# Designing a minibinder against a Cyclobacterium DUF2147 protein

The target was a DUF2147 domain-containing protein from Cyclobacterium.

Target sequence: MNLRQTQWLTKTVTLFFVSILTAFSFRAHAQIEGQWKDTEKGITIFIYEQEGKYFGRLISSEDAEQNKQIQENGKIVLLRDFEKKSDTKFCCGTIFQPKAKRTLDATLYLEDDKTLKINASYGFFSGTKYWKRL

Starting minibinder: DREEELIESFYVQFEWLGGDPEKISVENFSEETLEFAISVFKKLERKYNDPYFRKIREKLERRLEEIRREAQ

A model of the two together, with the target as the first chain:
């Protein structure tokens, strides 16, 4: 009786532990913070939270002149003031276009832990692009 | 000014796409917006000798023709 009870309890604890680990893995959500690559512009953006809002700083570029500006200026913030609406949606922020000197309205979507979808608009323009996590 | 806003929108889109004019999209423009944009870019094409305006005008006209064909 004690041996059978011990074996039963051991099997029950093992199955319970495995179930908890499986459920935890399925409930883990990607975080928006980190390094993201815009392959069309050849730039890397670091996304971070500050005071409950989300920002994106330009940290490197495939363009050598822009990399020089990054080293000289240090804090070029292109994504500004995004608000977390859910684990996957960050709205109501803006993206600065340095050459045009214009600011786009934007929303960011974490489609998975490695893919950021960006919807942006300005005047007649609306468009979508995707960044990859580095 | 609606003309100015249109021109600015194309310039912003150009930068958004990494400076590649072939990637400019007009797929979401309505027929009315296409007609307006064509008129604007025809004026720019006549005023300036830059192939960018001709390329955009041609893209707009192709999209308008496509929409009209699909409506048949």
């Amino acid at each position: 009786m004690n041996l059978r009870q011990t074996q039963w309890l051991t099997k029950t604890v093992t199955l319970f532990f495995v179930s908890i680990l499986t459920a935890f893995s399925f409930r883990a959500h990607a975080q928006i913070e980190g390094q993201w690559k815009d392959t069309e512009k050849g730039i890397t953006i670091f996304i971070y939270e500050q005071e409950g809002k989300y920002f994106g700083r330009l940290i490197s570029s495939e363009d050598a002149e822009q990399n020089k500006q990054i080293q000289e200026n240090g804090k070029i913030v292109l994504l500004r003031d995004f608000e977390k609406k859910s684990d996957t949606k960050f709205c109501c922020g803006t993206i600065f276009q340095p050459k045009a000197k214009r600011t786009l309205d934007a929303t960011l979507y974490l489609e998975d832990d490695k893919t950021l979808k960006i919807n942006a608009s300005y005047g007649f323009f609306s468009g979508t692009k995707y960044w990859k996590r580095l | 000014d609606r003309e100015e806003e249109l021109i600015e929108s194309f310039y912003v889109q150009f930068e958004w796409l990494g400076g590649d004019p072939e990637k400019i999209s007009v797929e979401n423009f309505s027929e009315e917006t296409l007609e307006f944009a064509i008129s604007v870019f025809k004026k720019l094409e006549r005023k300036y000798n830059d192939p960018y305006f001709r390329k955009i005008r041609e893209k707009l006209e192709r999209r308008l023709e496509e929409i009209r064909r699909e409506a048949q």

All structures and binding effects here were computed rather than measured, so they may be mistaken.

## Along the binder's first helix

Let's begin with binder glutamate 15 to arginine, which was predicted to weaken binding greatly against the starting design, our first baseline. Glu15 had formed a salt bridge with the target's Lys41, rested against Gln97 and Lys99, and hydrogen-bonded to the backbone of Lys99 and Ala100. Arginine only touched Ala100. A positive charge was probably a poor match for these lysines.

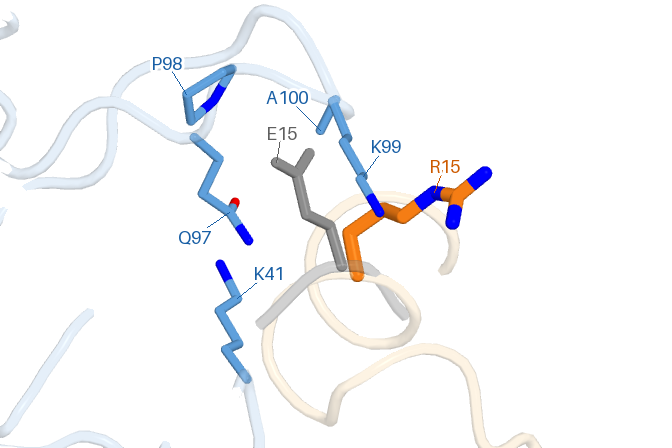
Glutamate 15 to arginine near target Lys41, Gln97, Lys99 and Ala100, with the old side chain gray, the new one orange and target residues blue. Throughout, dashed lines are the polar contacts of just the one model drawn; only those that persist from model to model count as bonds in the text.

The next design combined leucine 6 to asparagine, glutamine 13 to arginine and leucine 17 to serine. It scored far below the baseline. Positions 6 and 13 still met the target's Phe124 and Phe125, respectively, while position 17 lost its faint contact with target Glu40. The binder shifted, pulling its Glu5 and Ser9 off Phe124. No single mutation could be blamed.

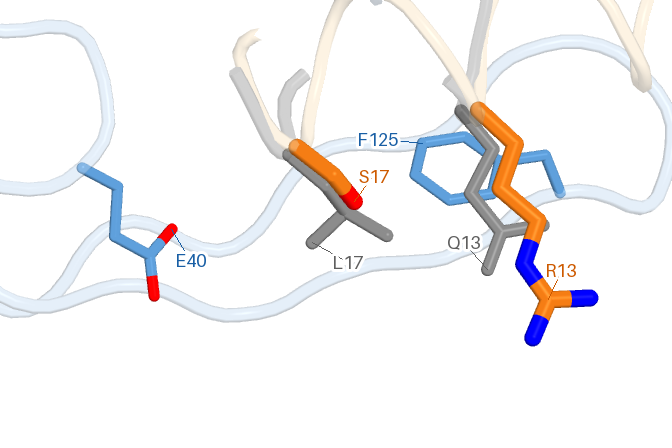
Glutamine 13 to arginine and leucine 17 to serine, with target Glu40 and Phe125.

For serine 9 to leucine, the predicted effect was strongly negative. Ser9 had hydrogen-bonded to the target backbone at Tyr122 and Phe124. Leucine lay against Phe124 and Phe125, but it had no hydroxyl to make those bonds, and the binder's Arg2 and Glu5 came away from the target's loop.

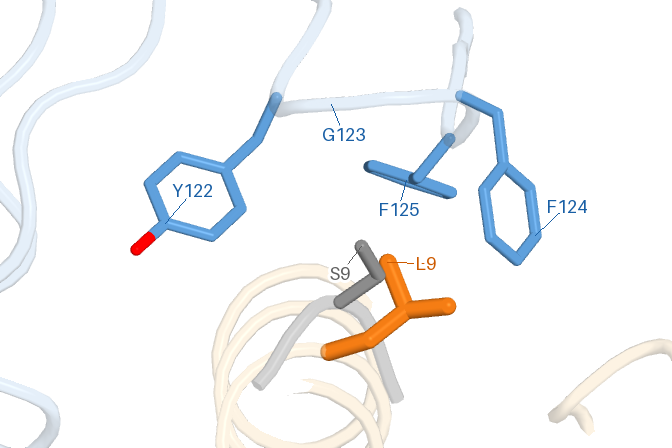
Serine 9 to leucine beside target Tyr122 through Phe125.

Serine 9 to threonine, a gentler mutation, was also predicted to bind much more weakly. Although threonine has a hydroxyl, the same hydrogen bonds disappeared, and Arg2 and Glu5 again let go. New packing by binder Glu8 and Phe10 did not compensate. Together, the two designs suggested that this spot needed a hydroxyl on a very small side chain.

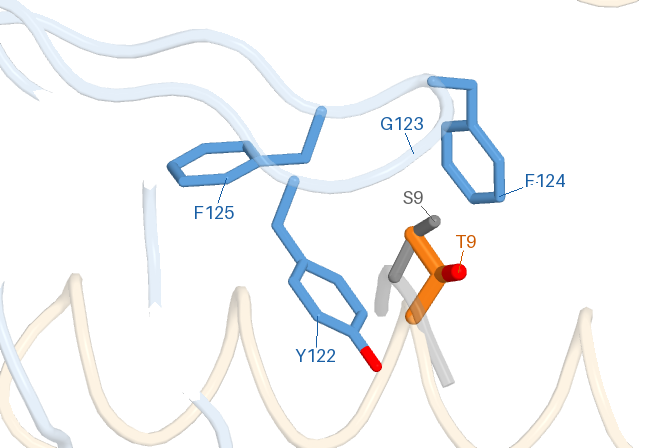
Serine 9 to threonine beside target Tyr122 through Phe125.

Then came arginine 2 to tyrosine, valine 12 to proline and phenylalanine 29 to methionine, together predicted to be very harmful. No reliable bound arrangement emerged. Binder Arg2 and Phe29 had leaned on the target's Phe124, and Val12 on its Arg102, Leu104 and Tyr122. Proline disrupts helices, making it a plausible culprit, but it was not tested alone.

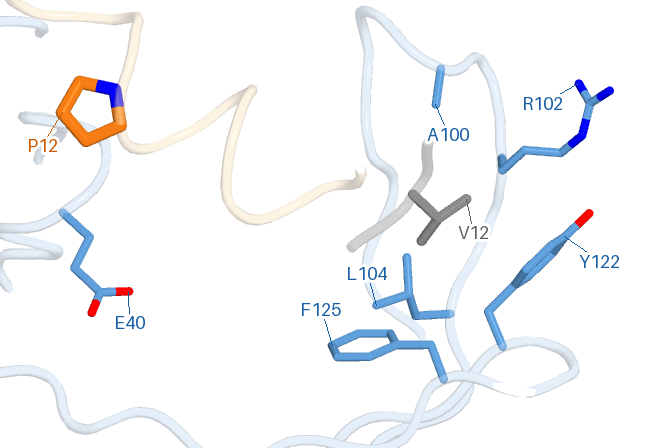
Valine 12 to proline, laid onto the earlier pose, near target Arg102, Leu104 and Tyr122.

Glutamate 15 to aspartate scored level with the baseline and was not kept. The shorter acid gave up the backbone bonds to target Lys99 and Ala100, but preserved the Lys41 salt bridge and hydrogen-bonded to Gln97. Charge appeared to matter more here than reach.

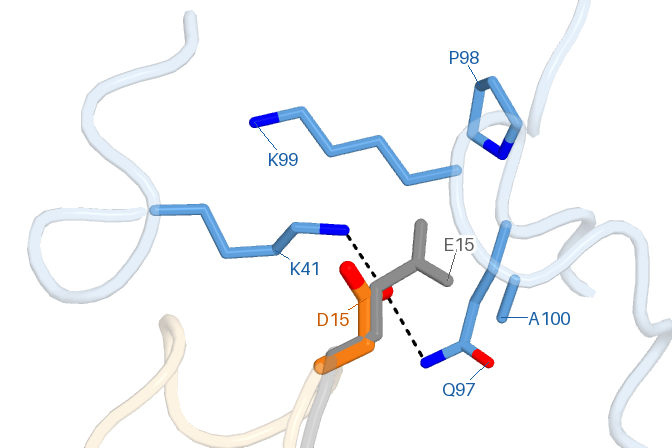
Glutamate 15 to aspartate near target Lys41, Gln97, Lys99 and Ala100.

## Around the target's Phe124

Leucine 6 to glutamate was predicted to weaken binding sharply, and the binder could not be placed with confidence. Leu6 had lain against the ring of target Phe124. Putting a carboxylate there probably spoiled a hydrophobic contact, since a charged group is costly to take out of water.

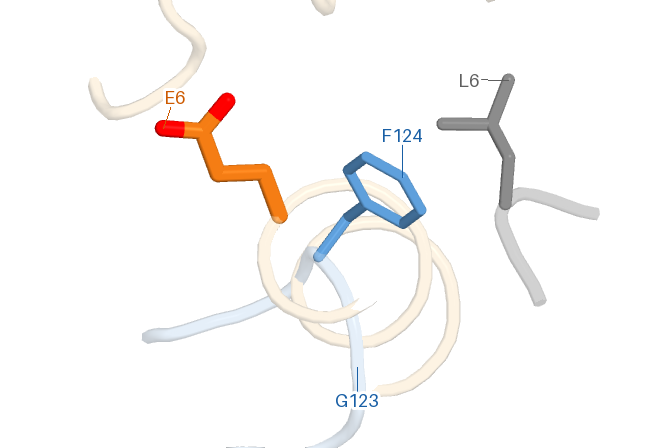
Leucine 6 to glutamate, laid onto the earlier pose, beside target Gly123 and Phe124.

Next door, glutamate 5 to leucine was predicted to strengthen binding, and this design became the baseline. Glu5 had touched the target's Gly123 and Phe124. Leucine kept the Phe124 contact, presumably offering the ring a more suitable, nonpolar partner. Binder Leu6 now reached Phe125 and Ser9 reached Gly123, although farther along the helix Tyr11 and Glu15 gave up some contacts.

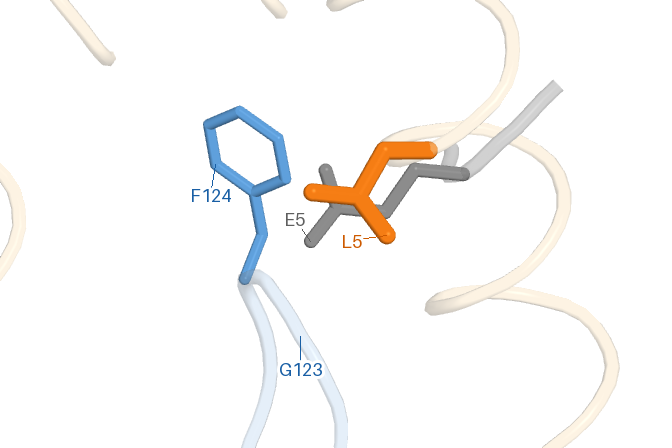
Glutamate 5 to leucine beside target Gly123 and Phe124.

## The target's strands and the binder's loop

With Leu5 in place, valine 12 to alanine scored above the baseline and was carried forward too. Alanine lost valine's contact with target Leu104 but stayed against Arg102 and Tyr122, and its backbone hydrogen-bonded to Gln97. Binder Gln13 also gained a bond to the backbone of target Gly127. The smaller, helix-friendly residue may have let the helix settle closer.

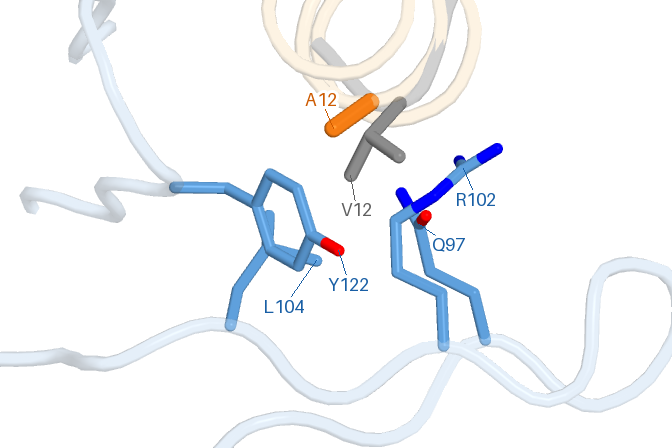
Valine 12 to alanine among target Gln97, Arg102, Leu104 and Tyr122.

Tryptophan 16 to phenylalanine was predicted to be harmless but no help, so tryptophan stayed. Trp16 had nestled among the target's Ile95, Leu104, Ile118, Ala120 and Lys129. Phenylalanine kept those partners and picked up Thr128, while losing Trp131 and a hydrogen bond to the Gly127 backbone. Either aromatic ring seemed able to cover this largely hydrophobic patch.

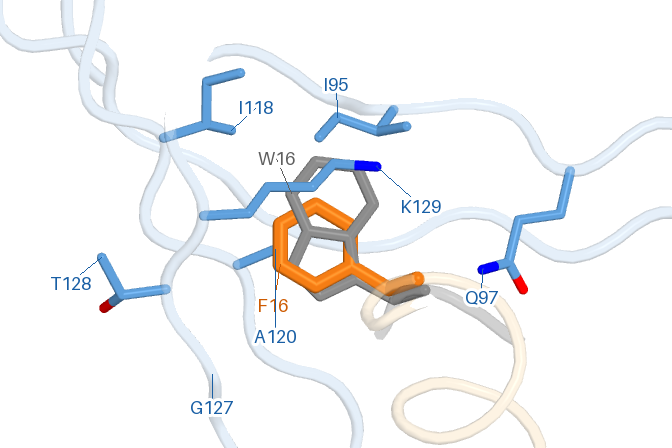
Tryptophan 16 to phenylalanine among target Ile95, Ile118, Ala120, Gly127 and Lys129.

The following design joined glycine 18 to aspartate, lysine 23 to arginine and phenylalanine 36 to tryptophan. It was predicted to bind more tightly, and all three mutations entered the baseline. In the binder's loop, Gly18 had made no lasting contact, whereas Asp18 formed salt bridges with target Lys41 and Lys129, despite lying near the acidic Asp38 and Glu40. Arg23 preserved lysine's salt bridge to Glu40, and Trp36, on the second helix, remained against Phe124. The new bridges were an appealing explanation, but this design could not apportion the credit.

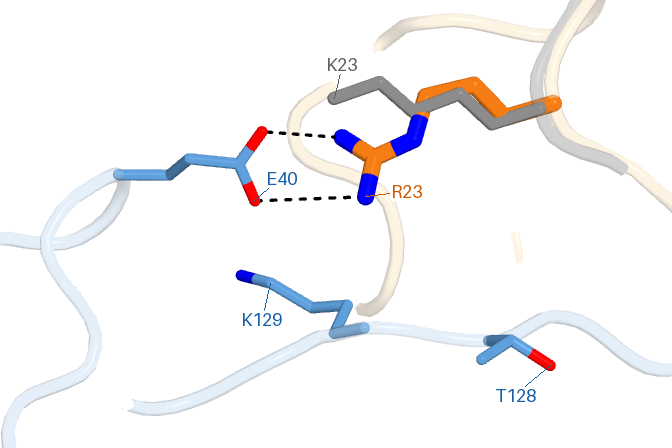
Lysine 23 to arginine near target Glu40, Thr128 and Lys129.

## The first helix and target residues 120 to 127

On this baseline, leucine 6 to glutamate was tried again. The predicted effect was once more severely negative, with no dependable model of the complex. By now Leu6 touched both Phe124 and Phe125 of the target, and the accumulated mutations apparently could not offset a charge beside those rings.

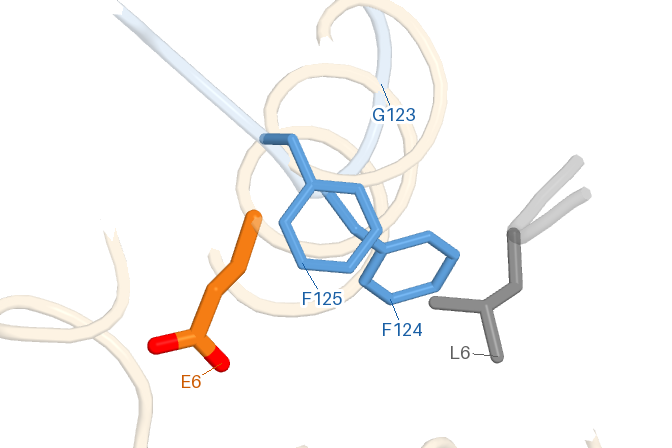
Leucine 6 to glutamate, laid onto the earlier pose, beside target Gly123, Phe124 and Phe125.

Glutamine 13 to arginine, this time alone, scored far below the baseline. Gln13 had hydrogen-bonded to the target backbone at Ala120, Phe125 and Gly127. Arginine spread over more of this surface but kept only the Ala120 bond, and binder Ala12 lost its hold on Gln97 and Leu104. A long, charged side chain probably fitted poorly where a neutral amide had paired with the backbone.

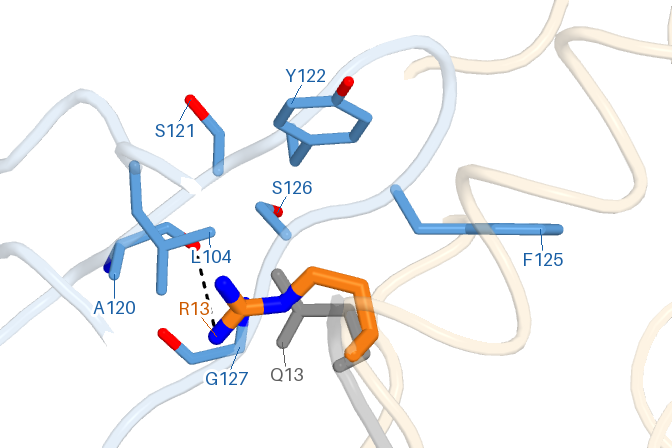
Glutamine 13 to arginine beside target Ala120, Ser121, Phe125, Ser126 and Gly127.

Arginine 2 to isoleucine, glutamate 15 to alanine and tryptophan 16 to glutamine were together predicted to weaken binding drastically. No convincing complex formed. Arg2 had touched target Phe124, Glu15 had by now paired with Arg102, and Trp16 had covered the hydrophobic patch. Removing both the acid and the aromatic ring could explain the result, though their separate costs remained unknown.

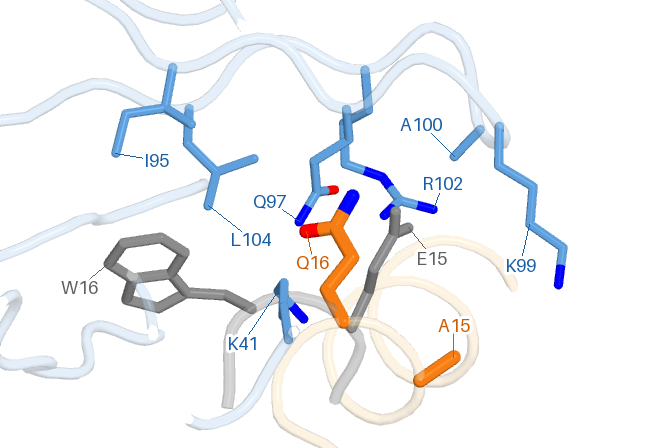
Tryptophan 16 to glutamine and glutamate 15 to alanine, laid onto the earlier pose, near target Lys41, Ile95, Arg102 and Leu104.

## The charged edges and the helix between them

Aspartate 18 to methionine was predicted to be very harmful. The salt bridges to target Lys41 and Lys129 vanished, leaving methionine against Gly127, and binder Gln13 lost its bond to the Phe125 backbone. A long, nonpolar side chain seemed ill suited to this charged corner.

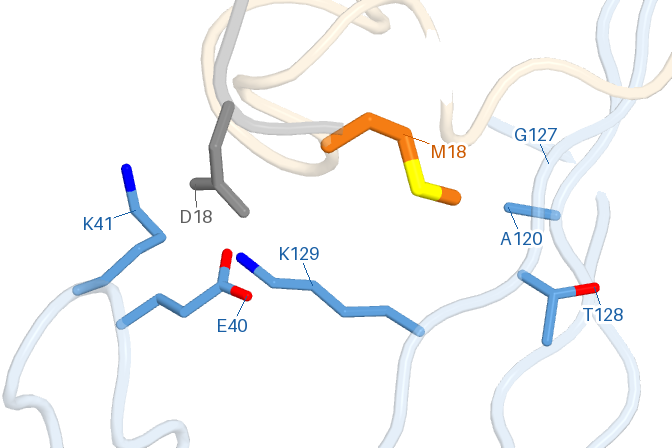
Aspartate 18 to methionine near target Glu40, Lys41, Gly127 and Lys129.

Arginine 2 to valine, glutamate 8 to threonine and aspartate 18 to asparagine together left predicted binding about unchanged, and were not adopted. Val2 still touched target Phe124. Thr8 stayed against Tyr122 without glutamate's salt bridge to Arg102, which instead bonded to the backbone of binder Tyr11. Asn18 touched Glu40 but lost both lysine bridges. So those bridges were dispensable in this combination, perhaps because asparagine stayed small and polar while escaping repulsion from the target's acids.

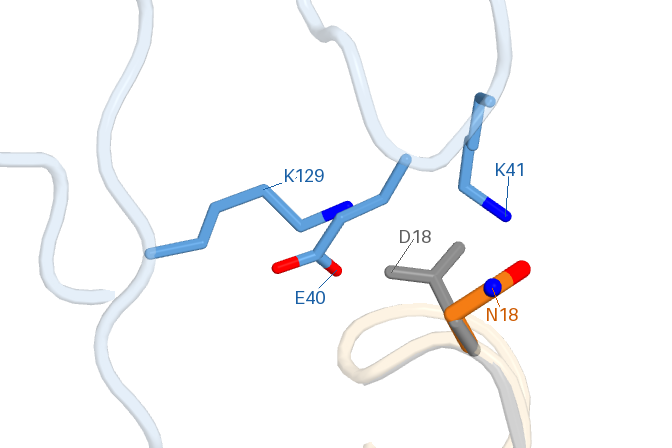
Aspartate 18 to asparagine near target Glu40, Lys41 and Lys129.

Glutamine 13 to asparagine scored about the same as the baseline, which stood. The shorter amide lost the backbone bonds to target Ala120 and Gly127, kept the one to Phe125 and added one to Ser126. Unlike arginine, it apparently found an equally suitable way to pair with this stretch.

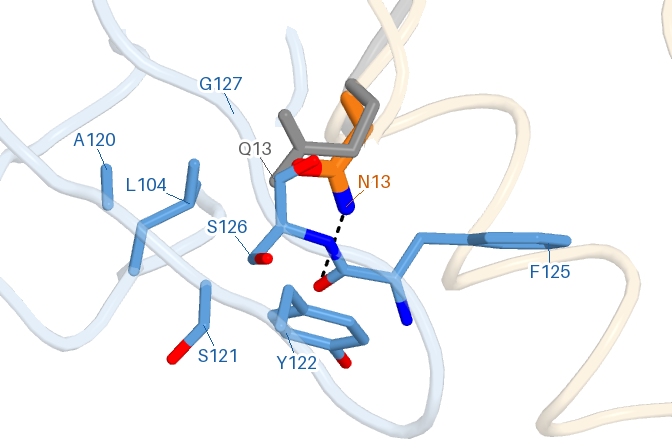
Glutamine 13 to asparagine beside target Ala120, Phe125, Ser126 and Gly127.

With glutamate 15 to glutamine, the design was predicted to bind far more weakly. Its backbone still bonded to target Lys41, but the Arg102 salt bridge and the Gln97 contact were gone, and binder Ala12, Gln13 and Trp16 each loosened. Glutamine is nearly glutamate's shape, so this pointed to the negative charge, as the arginine and aspartate designs had.

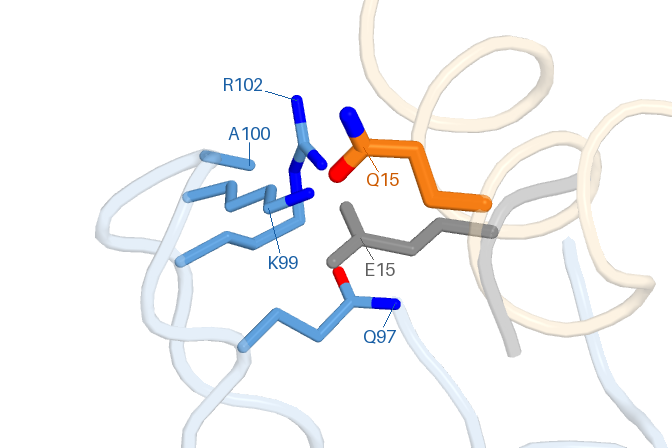
Glutamate 15 to glutamine near target Gln97, Lys99, Ala100 and Arg102.

Glutamate 8 to isoleucine had a large negative predicted effect. Isoleucine stayed against target Tyr122 but could not pair with Arg102, and binder Ser9, Ala12 and Gln13 all shed contacts. The missing salt bridge was probably not the whole story, since the Thr8 design had lacked it too. Polarity may have mattered, or that design's other mutations may have compensated.

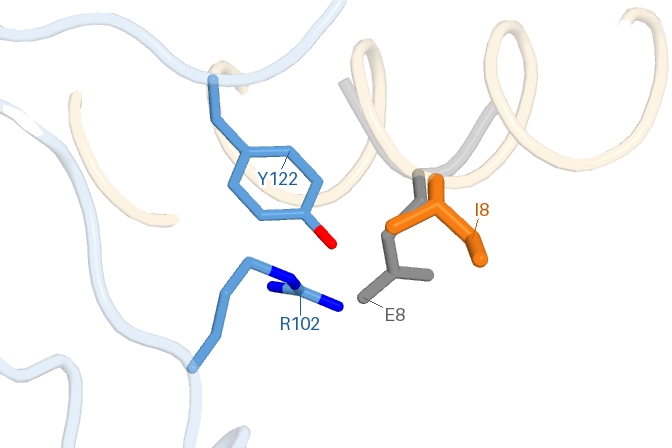
Glutamate 8 to isoleucine beside target Arg102 and Tyr122.

## What this target wants from a binder

The best design carried glutamate 5 to leucine, valine 12 to alanine, glycine 18 to aspartate, lysine 23 to arginine and phenylalanine 36 to tryptophan. It was predicted to bind much more tightly than the starting design, with a confidently modelled interface.

Final minibinder: DREELLIESFYAQFEWLDGDPERISVENFSEETLEWAISVFKKLERKYNDPYFRKIREKLERRLEEIRREAQ

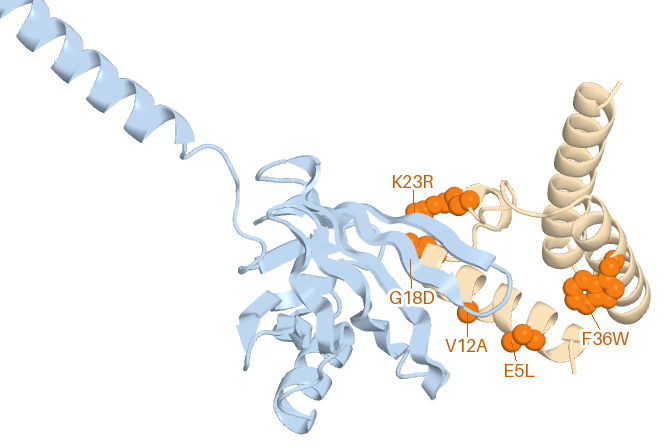
The final complex, with the target pale blue, the binder pale orange and side chains that differ from the start as orange spheres.

The predictions favored a hydrophobic cradle for the target's Phe124 and Phe125. Binder Leu5 and Leu6 formed part of it, joined by Phe10, Ile24, Val26, Phe29, Trp36, Phe41 and Ile56, none of which was varied alone. Along the first helix, they favored serine at 9 and a neutral amide at 13 to bond with the target backbone, a small alanine at 12, and an aromatic ring at 16 over Ile95, Leu104 and Ile118.

At the edges, the predictions favored an acid at binder position 15, near the target's Lys41 and Arg102. Polar residues seemed to suit 8 and 18, with glutamate and aspartate the best supported, while a basic residue at 23 paired with target Glu40.

The choices to avoid, by these predictions, were a negative charge at 6, added bulk at 9, arginine at 13, loss of the acid at 15, and sizeable nonpolar side chains at 8 or 18.